Biochemist: The binder covers a patch of β-strands and neighbouring loops on a Siphovirus-type tail component RIFT-related domain-containing protein from Bacillales.

The target sequence: MNGVKFNGVHCKAHQLTLISSKRHLLPENKDTYVEIPHKSGSFLIPDKSLKDVFIDVVFTLKKDTLPELFAAGRLIAAWLTTNDRQPLIFDDDPTYIYNAKVVSGITLEQLTDFEEIADFTVTFRCDPFPKGAV

The starting 83-residue minibinder: GRIVIEYLKKRPARPKDTGELVPAYSILLDHYDPDTDDDRAAHVRAYRQPDGTWRVLLPLGEVYAEGVASEDEIIAAAKRLLQ

This is the structural model for those sequences.
């Protein structure tokens, strides 16, 4: 199955189709590069601590009518709104459990008069160490 | 694996960049491989251009293909997202 589970609920329970996700393979270190005047290059001060990771997920939502689409959208927004970070698990890599909170607004992107189908992006801010990472 | 058309409709629509009402497609495809339990999905919109061709967009508006001649070629372009 190609989907994602967040806070214990799978996206298919909300009839969402996962279109794509951007998952970084390498989190960013908090390294510092010091520029030295009149000397080529920079001096690296390494810092193995990591920055938070942001994961974008694109969903498509399809309903029979526009009122049903908006009603589903409100339930989806309620699902995605949490006070604390929650488990985020992708079906294609279930051993990696991200600790994530939604940091984007939820806007149904109606690019056209196709009233019953919409796309939107959810941005998850995650700890840089998914559970199960080596 | 098998590609299925989950949604295909043609109706007048207004692309974001012009706002003009033109013929448009919305097409949602699923690919499922039961041997590996792998699936993927693609959603595209296509808008008729003044020259009679179609411009195909990814979700949220990025242009994926231009100069596309027909519905069959729009579908073929969308299928390439699943390969």
């Amino acid at each position: 199955m190609n989907g994602v589970k967040f806070n214990g609920v799978h996206c298919k329970a909300h009839q969402l189709t996962l279109i794509s996700s951007k998952r970084h393979l390498l989190p960013e270190n908090k390294d510092t590069y010091v520029e030295i005047p009149h000397k080529s290059g920079s001096f690296l001060i390494p810092d193995k601590s990591l920055k938070d990771v942001f994961i974008d997920v694109v969903f498509t939502l399809k309903k029979d009518t526009l009122p049903e689409l908006f009603a589903a959208g409100r339930l989806i927004a309620a699902w995605l709104t949490t006070n604390d970070r929650q488990p985020l698990i992708f079906d294609d890599d279930p051993t990696y459990i991200y600790n994530a909170k939604v940091v984007s607004g939820i806007t149904l992107e109606q690019l056209t008069d196709f009233e019953e189908i919409a796309d939107f992006t959810v941005t998850f801010r995650c700890d840089p160490f998914p559970k199960g990472a080596v | 694996g098998r590609i299925v058309i989950e949604y295909l409709k043609k109706r007048p629509a207004r692309p974001k960049d012009t706002g003009e009402l033109v013929p448009a497609y919305s097409i949602l495809l699923d690919h499922y491989d039961p041997d590996t339990d792998d699936d993927r999905a693609a959603h595209v919109r296509a808008y008729r251009q003044p020259d009679g061709t179609w411009r195909v967009l990814l979700p949220l508006g990025e242009v994926y293909a231009e100069g596309v001649a027909s519905e069959d070629e729009i579908i073929a372009a969308a299928k390439r997202l699943l390969q």

How do they meet?

Structural biologist: Mainly through three binder strands, which face target hydrophobics such as Ile117 and Phe114 and acids such as Glu116 and Asp119. Every structure and binding effect here is computed, not measured. Each variant is built on and compared with the incumbent, the best design so far.

Biochemist: What do Asp39→Glu and His43→Arg do?

Structural biologist: The modelled interaction gets stronger, making this the incumbent. On the binder's third strand, Glu39 trades contacts with target Met1 and Asn2 for a salt bridge to Lys12. Where His43 hydrogen-bonded to target Asp119, Arg43 forms a salt bridge and lies against Ile19 and Ile117. Both longer side chains reach an opposite charge, but the pose also shifts, so neither earns sole credit.

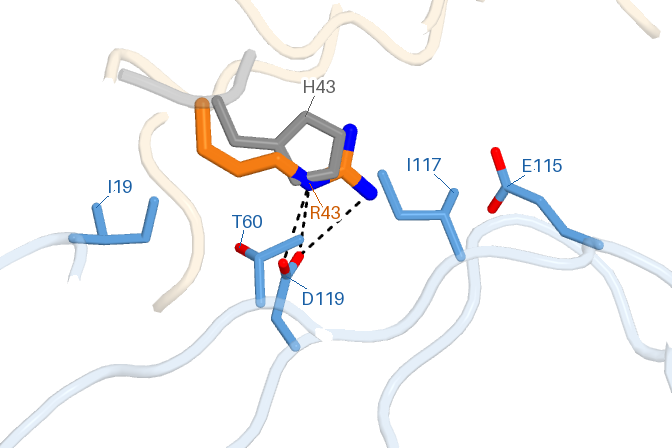
His43→Arg near target Ile19, Ile117 and Asp119, with the old side chain gray, the new one orange and target residues blue. These views use one predicted model apiece and draw its polar contacts as dashes; a bond that most other predictions lack is treated as absent in the text.

Biochemist: And Arg11→Asn with Arg45→Gln?

Structural biologist: Predicted binding is essentially unchanged, so the incumbent stays. On the first strand, Asn11 only grazes target Thr112, where arginine rested. On the third, Gln45 still meets target Leu111 but loses the Asp119 salt bridge and a hydrogen bond to Glu109's backbone. Both arginines look dispensable.

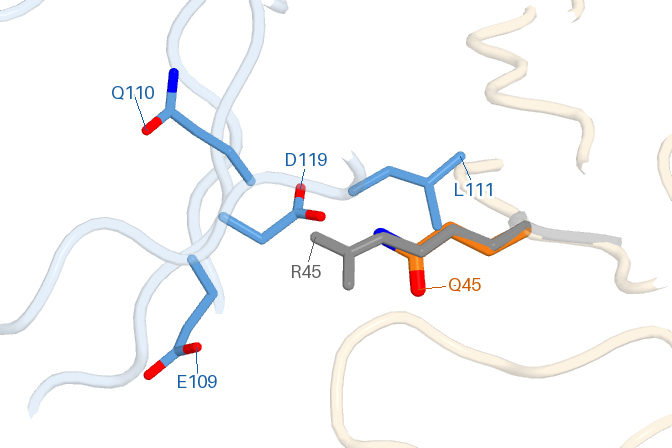
Arg45→Gln beside target Glu109, Leu111 and Asp119.

Biochemist: What about Arg11→Phe and Arg43→Asp?

Structural biologist: They are predicted to weaken binding greatly, leaving no reliable placement for the binder. Arg11 lay against target Thr112, and Arg43 paired with Asp119. Aspartate would set one negative charge against another, a plausible cause, though the phenylalanine may contribute.

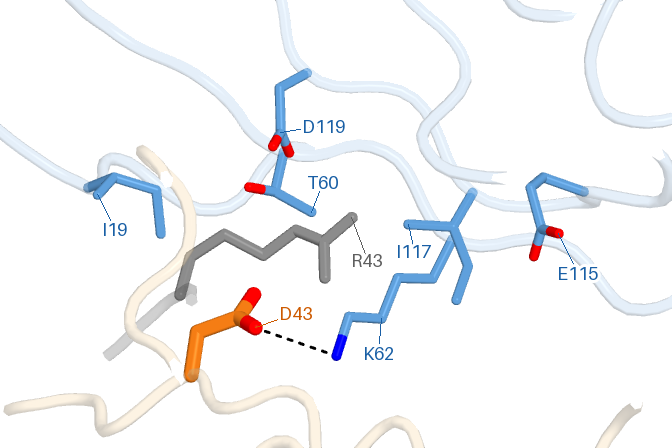
Arg43→Asp with target Ile19, Ile117 and Asp119.

Biochemist: Tyr7→Met with Lys16→Asn?

Structural biologist: The modelled interaction gets much weaker, and the arrangement becomes uncertain. Tyr7, on the first strand, lay across target Lys62, Glu115 and Ile117 and hydrogen-bonded to Glu115. Lys16, in a binder loop, paired with target Glu109. Methionine lacks the ring and hydroxyl, and asparagine lacks the charge.

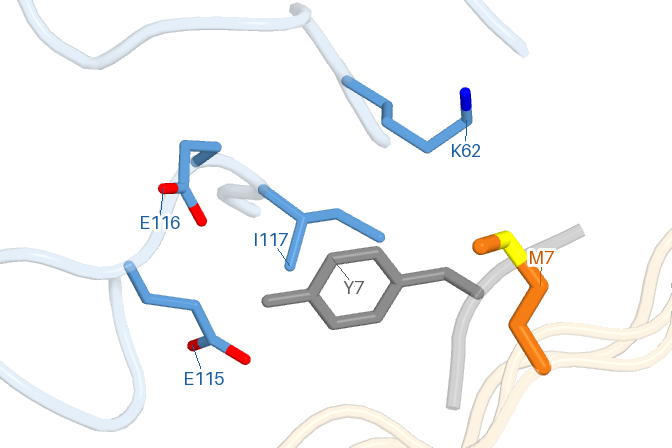
Tyr7→Met, overlaid on the earlier pose, near target Lys62, Glu115 and Ile117.

Biochemist: How do Arg40→Ala and Leu60→Ala fare?

Structural biologist: Predicted binding drops sharply, with no trustworthy complex. Arg40, on the third strand, only brushed target Asn2, while Leu60, in a loop, sat against target Val58. Alanine would offer that valine less hydrophobic cover, but such modest contacts hardly explain the whole loss.

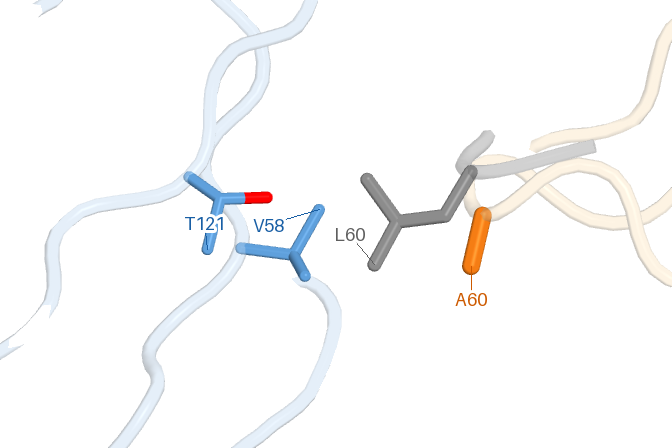
Leu60→Ala, overlaid on the earlier pose, near target Val58 and Thr121.

Biochemist: What happens with Tyr7→Ala, Glu39→Asp and Ala41→Gly?

Structural biologist: The modelled interaction becomes far weaker, and no dependable pose emerges. Ala7 cannot span the tyrosine's site, and the shorter Asp39 may not reach target Lys12. Ala41 only skimmed target Thr17, Leu18 and Ile19, but glycine could loosen the binder's third strand. Any of these could matter.

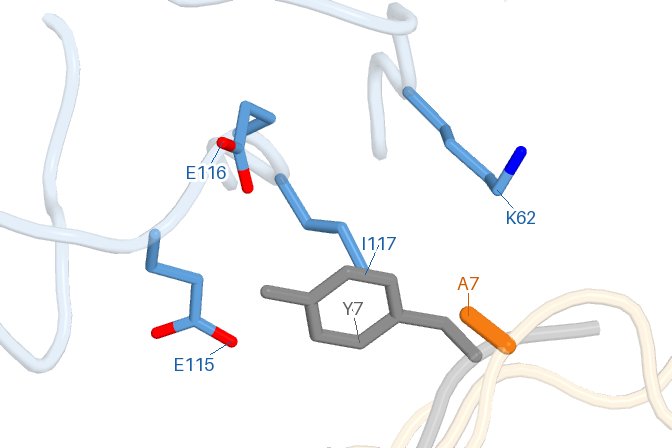
Tyr7→Ala facing target Lys62, Glu115 and Ile117.

Biochemist: And Tyr7→Ile with Arg43→Thr?

Structural biologist: This pair is predicted to weaken binding severely, and the binder's position is unresolved. Both replacements suit strands, but isoleucine cannot make the tyrosine's hydrogen bond to target Glu115, and threonine cannot make the arginine's salt bridge to Asp119.

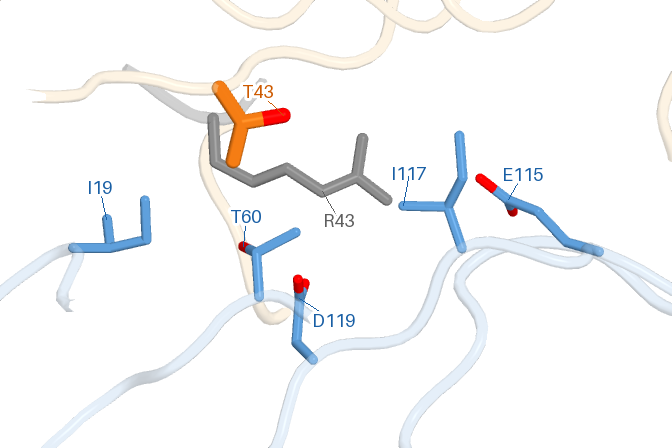
Arg43→Thr near target Ile19, Ile117 and Asp119.

Biochemist: What of Lys9→Arg, Arg11→Val and Arg45→Ala?

Structural biologist: Together they are predicted to strengthen binding, and all three enter the incumbent. On the first strand, Lys9 had no consistent partner, whereas Arg9 forms a salt bridge with target Glu116. Val11 keeps the contact with target Thr112, and Ala45 keeps Leu111 while giving up Glu109 and Asp119. The new charge pair may help, as may compact nonpolar side chains beside that target loop.

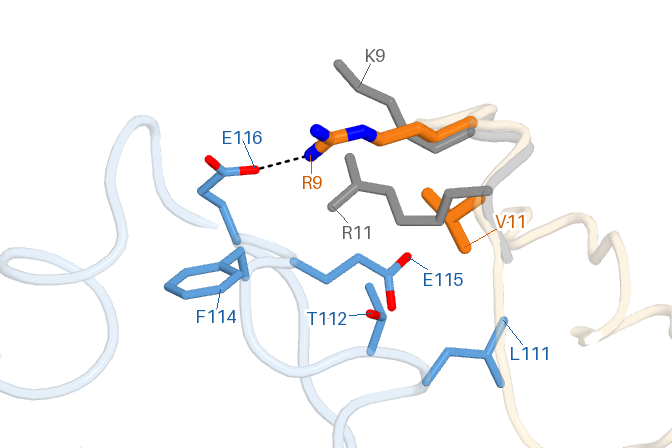
Arg11→Val and Lys9→Arg beside target Thr112, Phe114 and Glu116.

Biochemist: How about Tyr7→Leu and Ala24→Thr?

Structural biologist: The modelled interaction gets much weaker. Leu7 still touches target Lys62 and Ile117 but loses Glu115, hydrogen bond included. On the second strand, position 24 goes from grazing target Leu111 to resting on Thr112. Hydrophobic contact alone may not replace the tyrosine, although the threonine could share the blame.

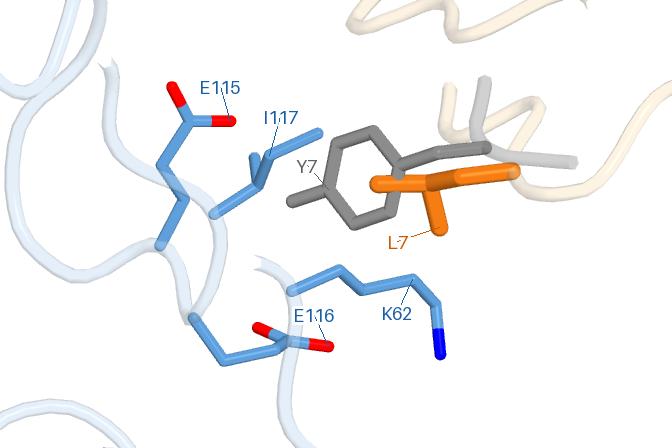
Tyr7→Leu among target Lys62, Glu115 and Ile117.

Biochemist: Arg9→Asn, Ala13→Tyr and Pro59→Lys?

Structural biologist: Predicted binding falls steeply, without a credible docked arrangement. Asn9 cannot keep the salt bridge to target Glu116. Tyrosine may crowd target Leu111, which Ala13 touched from the first strand. Lysine replaces a rigid loop proline that sat against target Val58 and Asp119. Their effects cannot be separated.

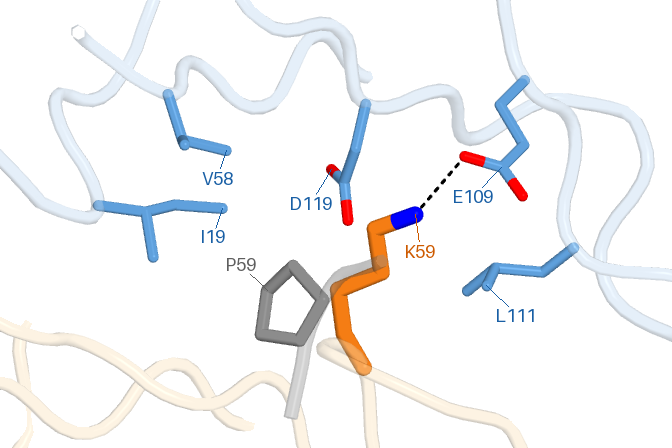
Pro59→Lys near target Val58 and Asp119.

Biochemist: What do Glu39→Tyr and Arg43→Gly give?

Structural biologist: A far weaker modelled interaction, with the pose in doubt. The swaps remove the charges that paired with target Lys12 and Asp119, and glycine leaves no side chain to cover Ile19 and Ile117.

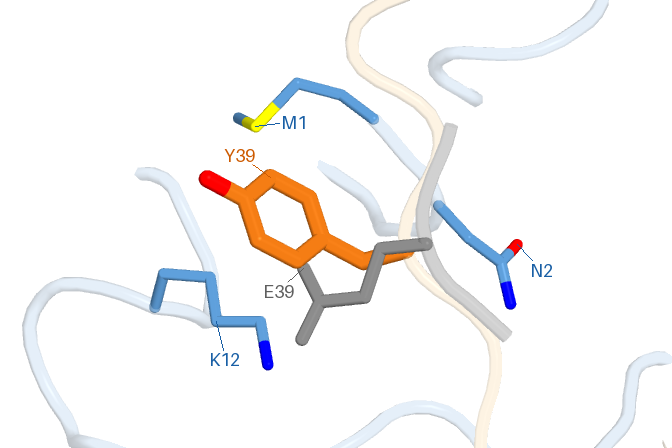
Glu39→Tyr, overlaid on the earlier pose, near target Met1, Asn2 and Lys12.

Biochemist: And Glu39→Tyr alone?

Structural biologist: The modelled interaction holds about level, and the incumbent keeps its glutamate. Tyr39 loses the salt bridge to target Lys12 and only brushes Met1 and Asn2. That bridge therefore seems optional, which points to Arg43→Gly as the main cause of the previous loss.

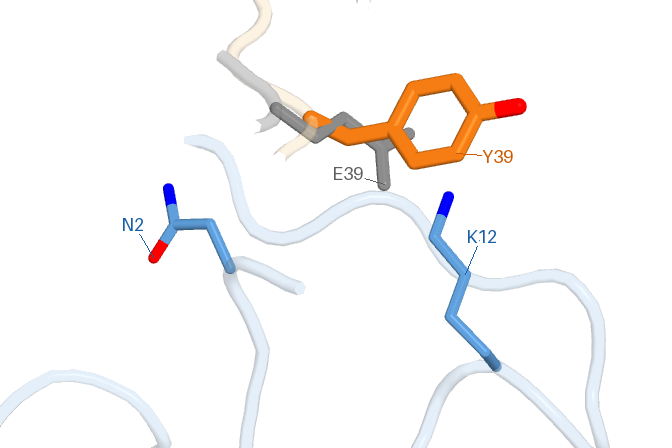
Glu39→Tyr beside target Asn2 and Lys12.

Biochemist: What does His31→Tyr do?

Structural biologist: It is predicted to strengthen binding, and it joins the incumbent. Neither side chain at this second-strand position consistently touches the target. Elsewhere, binder Glu6 gains contact with target Lys62, and binder Glu39 with target Met1. Tyrosine may steady the binder's sheet, but direct contacts don't explain the gain.

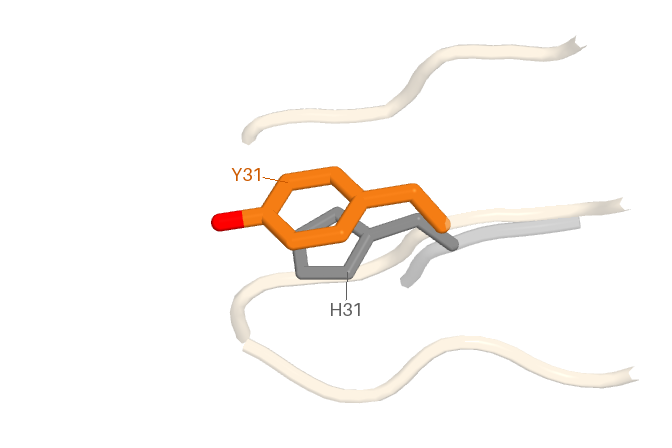
His31→Tyr, with no target residue near enough to draw.

Biochemist: And Ser26→Asn?

Structural biologist: The modelled interaction gets weaker. On the second strand, Asn26 keeps serine's hydrogen bond to target Glu115 and presses against Leu111 and Glu115, while binder Ala45 loses Leu111. The larger side chain may disturb the fit despite touching more.

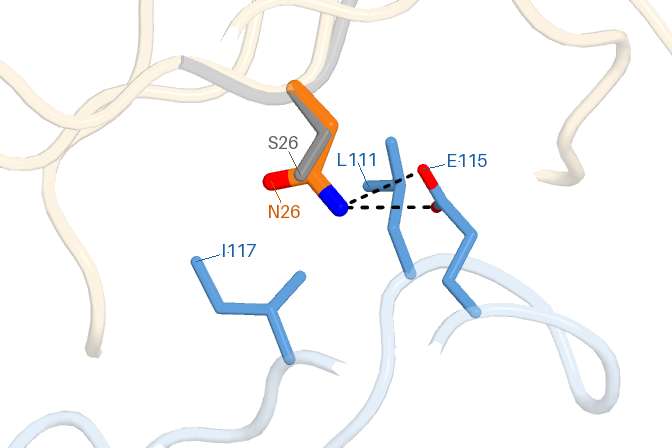
Ser26→Asn near target Leu111, Glu115 and Ile117.

Biochemist: How does Asp38→Lys with Tyr47→Phe turn out?

Structural biologist: That variant is predicted to weaken binding. On the third strand, position 38 loses its faint touch on target Met1, and position 47 goes from skimming target Leu111 to lying against Thr112. The pose shifts, and binder Glu6 and Tyr7 both lose target Lys62, which may outweigh the new contacts.

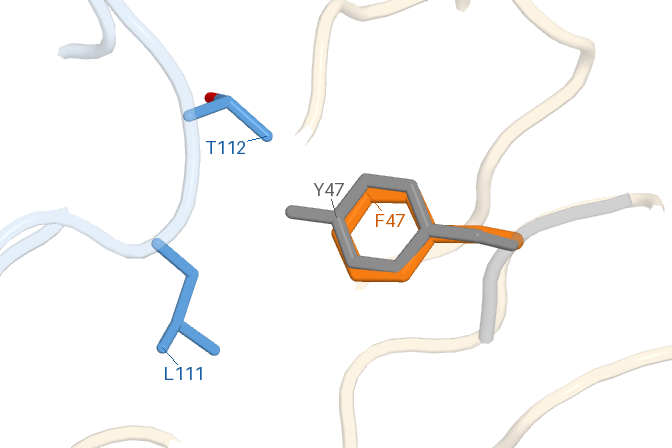
Tyr47→Phe near target Leu111 and Thr112, with the old binder overlaid on the new pose.

Biochemist: Tyr7→Val, Asp38→Tyr and Ala45→Ile?

Structural biologist: Predicted binding weakens. Val7 retains target Lys62 and Ile117 but loses Glu115. Tyr38 gives up the light contact with target Met1, and Ile45 meets Leu111 as alanine did. The missing tyrosine at 7 is again a suspect, though this milder drop shows the complex can persist in the model without it.

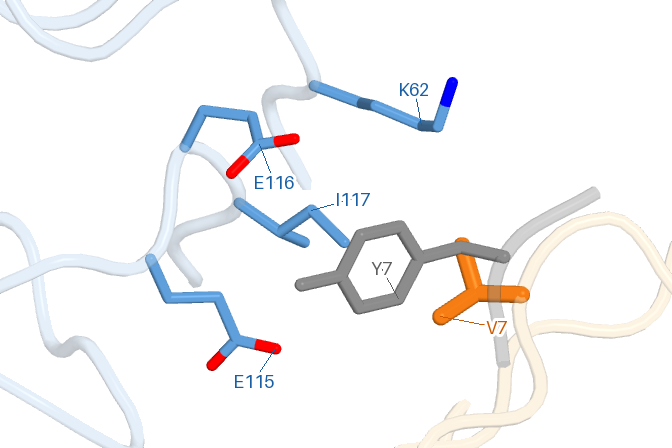
Tyr7→Val facing target Lys62, Glu115 and Ile117.

Biochemist: What about Tyr25→Thr and Leu60→Met?

Structural biologist: The modelled interaction gets far weaker. On the second strand, Thr25 loses tyrosine's slight contact with target Leu111. Met60 lies against target Glu109 and Asp119, where leucine only grazed Glu109 and Thr121. Binder Glu6 also loses target Lys62, and binder Ala13 loses Leu111. A nonpolar side chain beside two acids may fit poorly, or the tyrosine may have supported the fold.

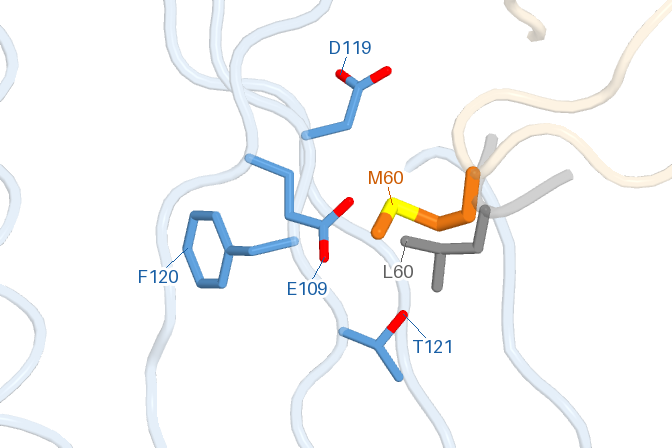
Leu60→Met near target Glu109, Asp119 and Thr121.

Biochemist: Which design comes out best?

Structural biologist: The one carrying Lys9→Arg, Arg11→Val, His31→Tyr, Asp39→Glu, His43→Arg and Arg45→Ala. Its interface is confidently modelled, and it is predicted to bind far more strongly than the start.

Its sequence: GRIVIEYLRKVPARPKDTGELVPAYSILLDYYDPDTDDERAARVAAYRQPDGTWRVLLPLGEVYAEGVASEDEIIAAAKRLLQ

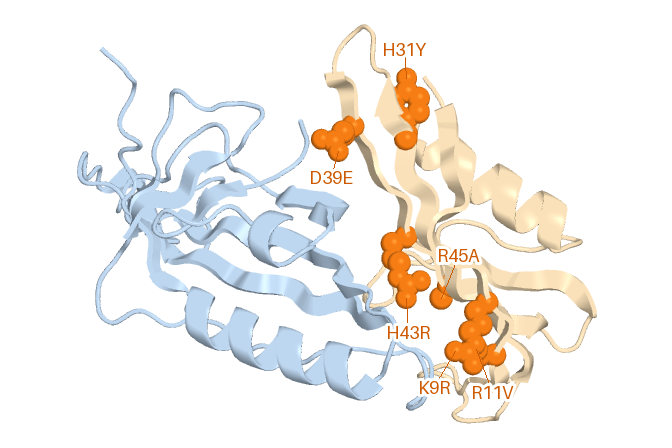
The final complex, with the target pale blue, the binder pale orange and side chains that differ from the start as orange spheres.

Biochemist: So what does this target want from a binder?

Structural biologist: The predictions favor a long, positive side chain at binder position 43, where arginine pairs with target Asp119 and covers Ile19 and Ile117. They favor tyrosine at 7, spanning target Lys62 and Ile117 while hydrogen-bonding to Glu115, though it was never swapped alone. Around these, binder Arg9 pairs with target Glu116, and binder Glu6 with Lys62.

Compact nonpolar residues at binder positions 11, 13 and 45 suit the target loop bearing Leu111, Thr112 and Phe114. Serine is preferred to asparagine at 26, tyrosine helps at 31, apparently indirectly, and 39 accepts glutamate or tyrosine.

The predictions argue against short or acidic residues at 43 and against losing the tyrosine at 7. More tentatively, since those swaps came with others, they discourage altering the binder's loop residues Pro59 and Leu60.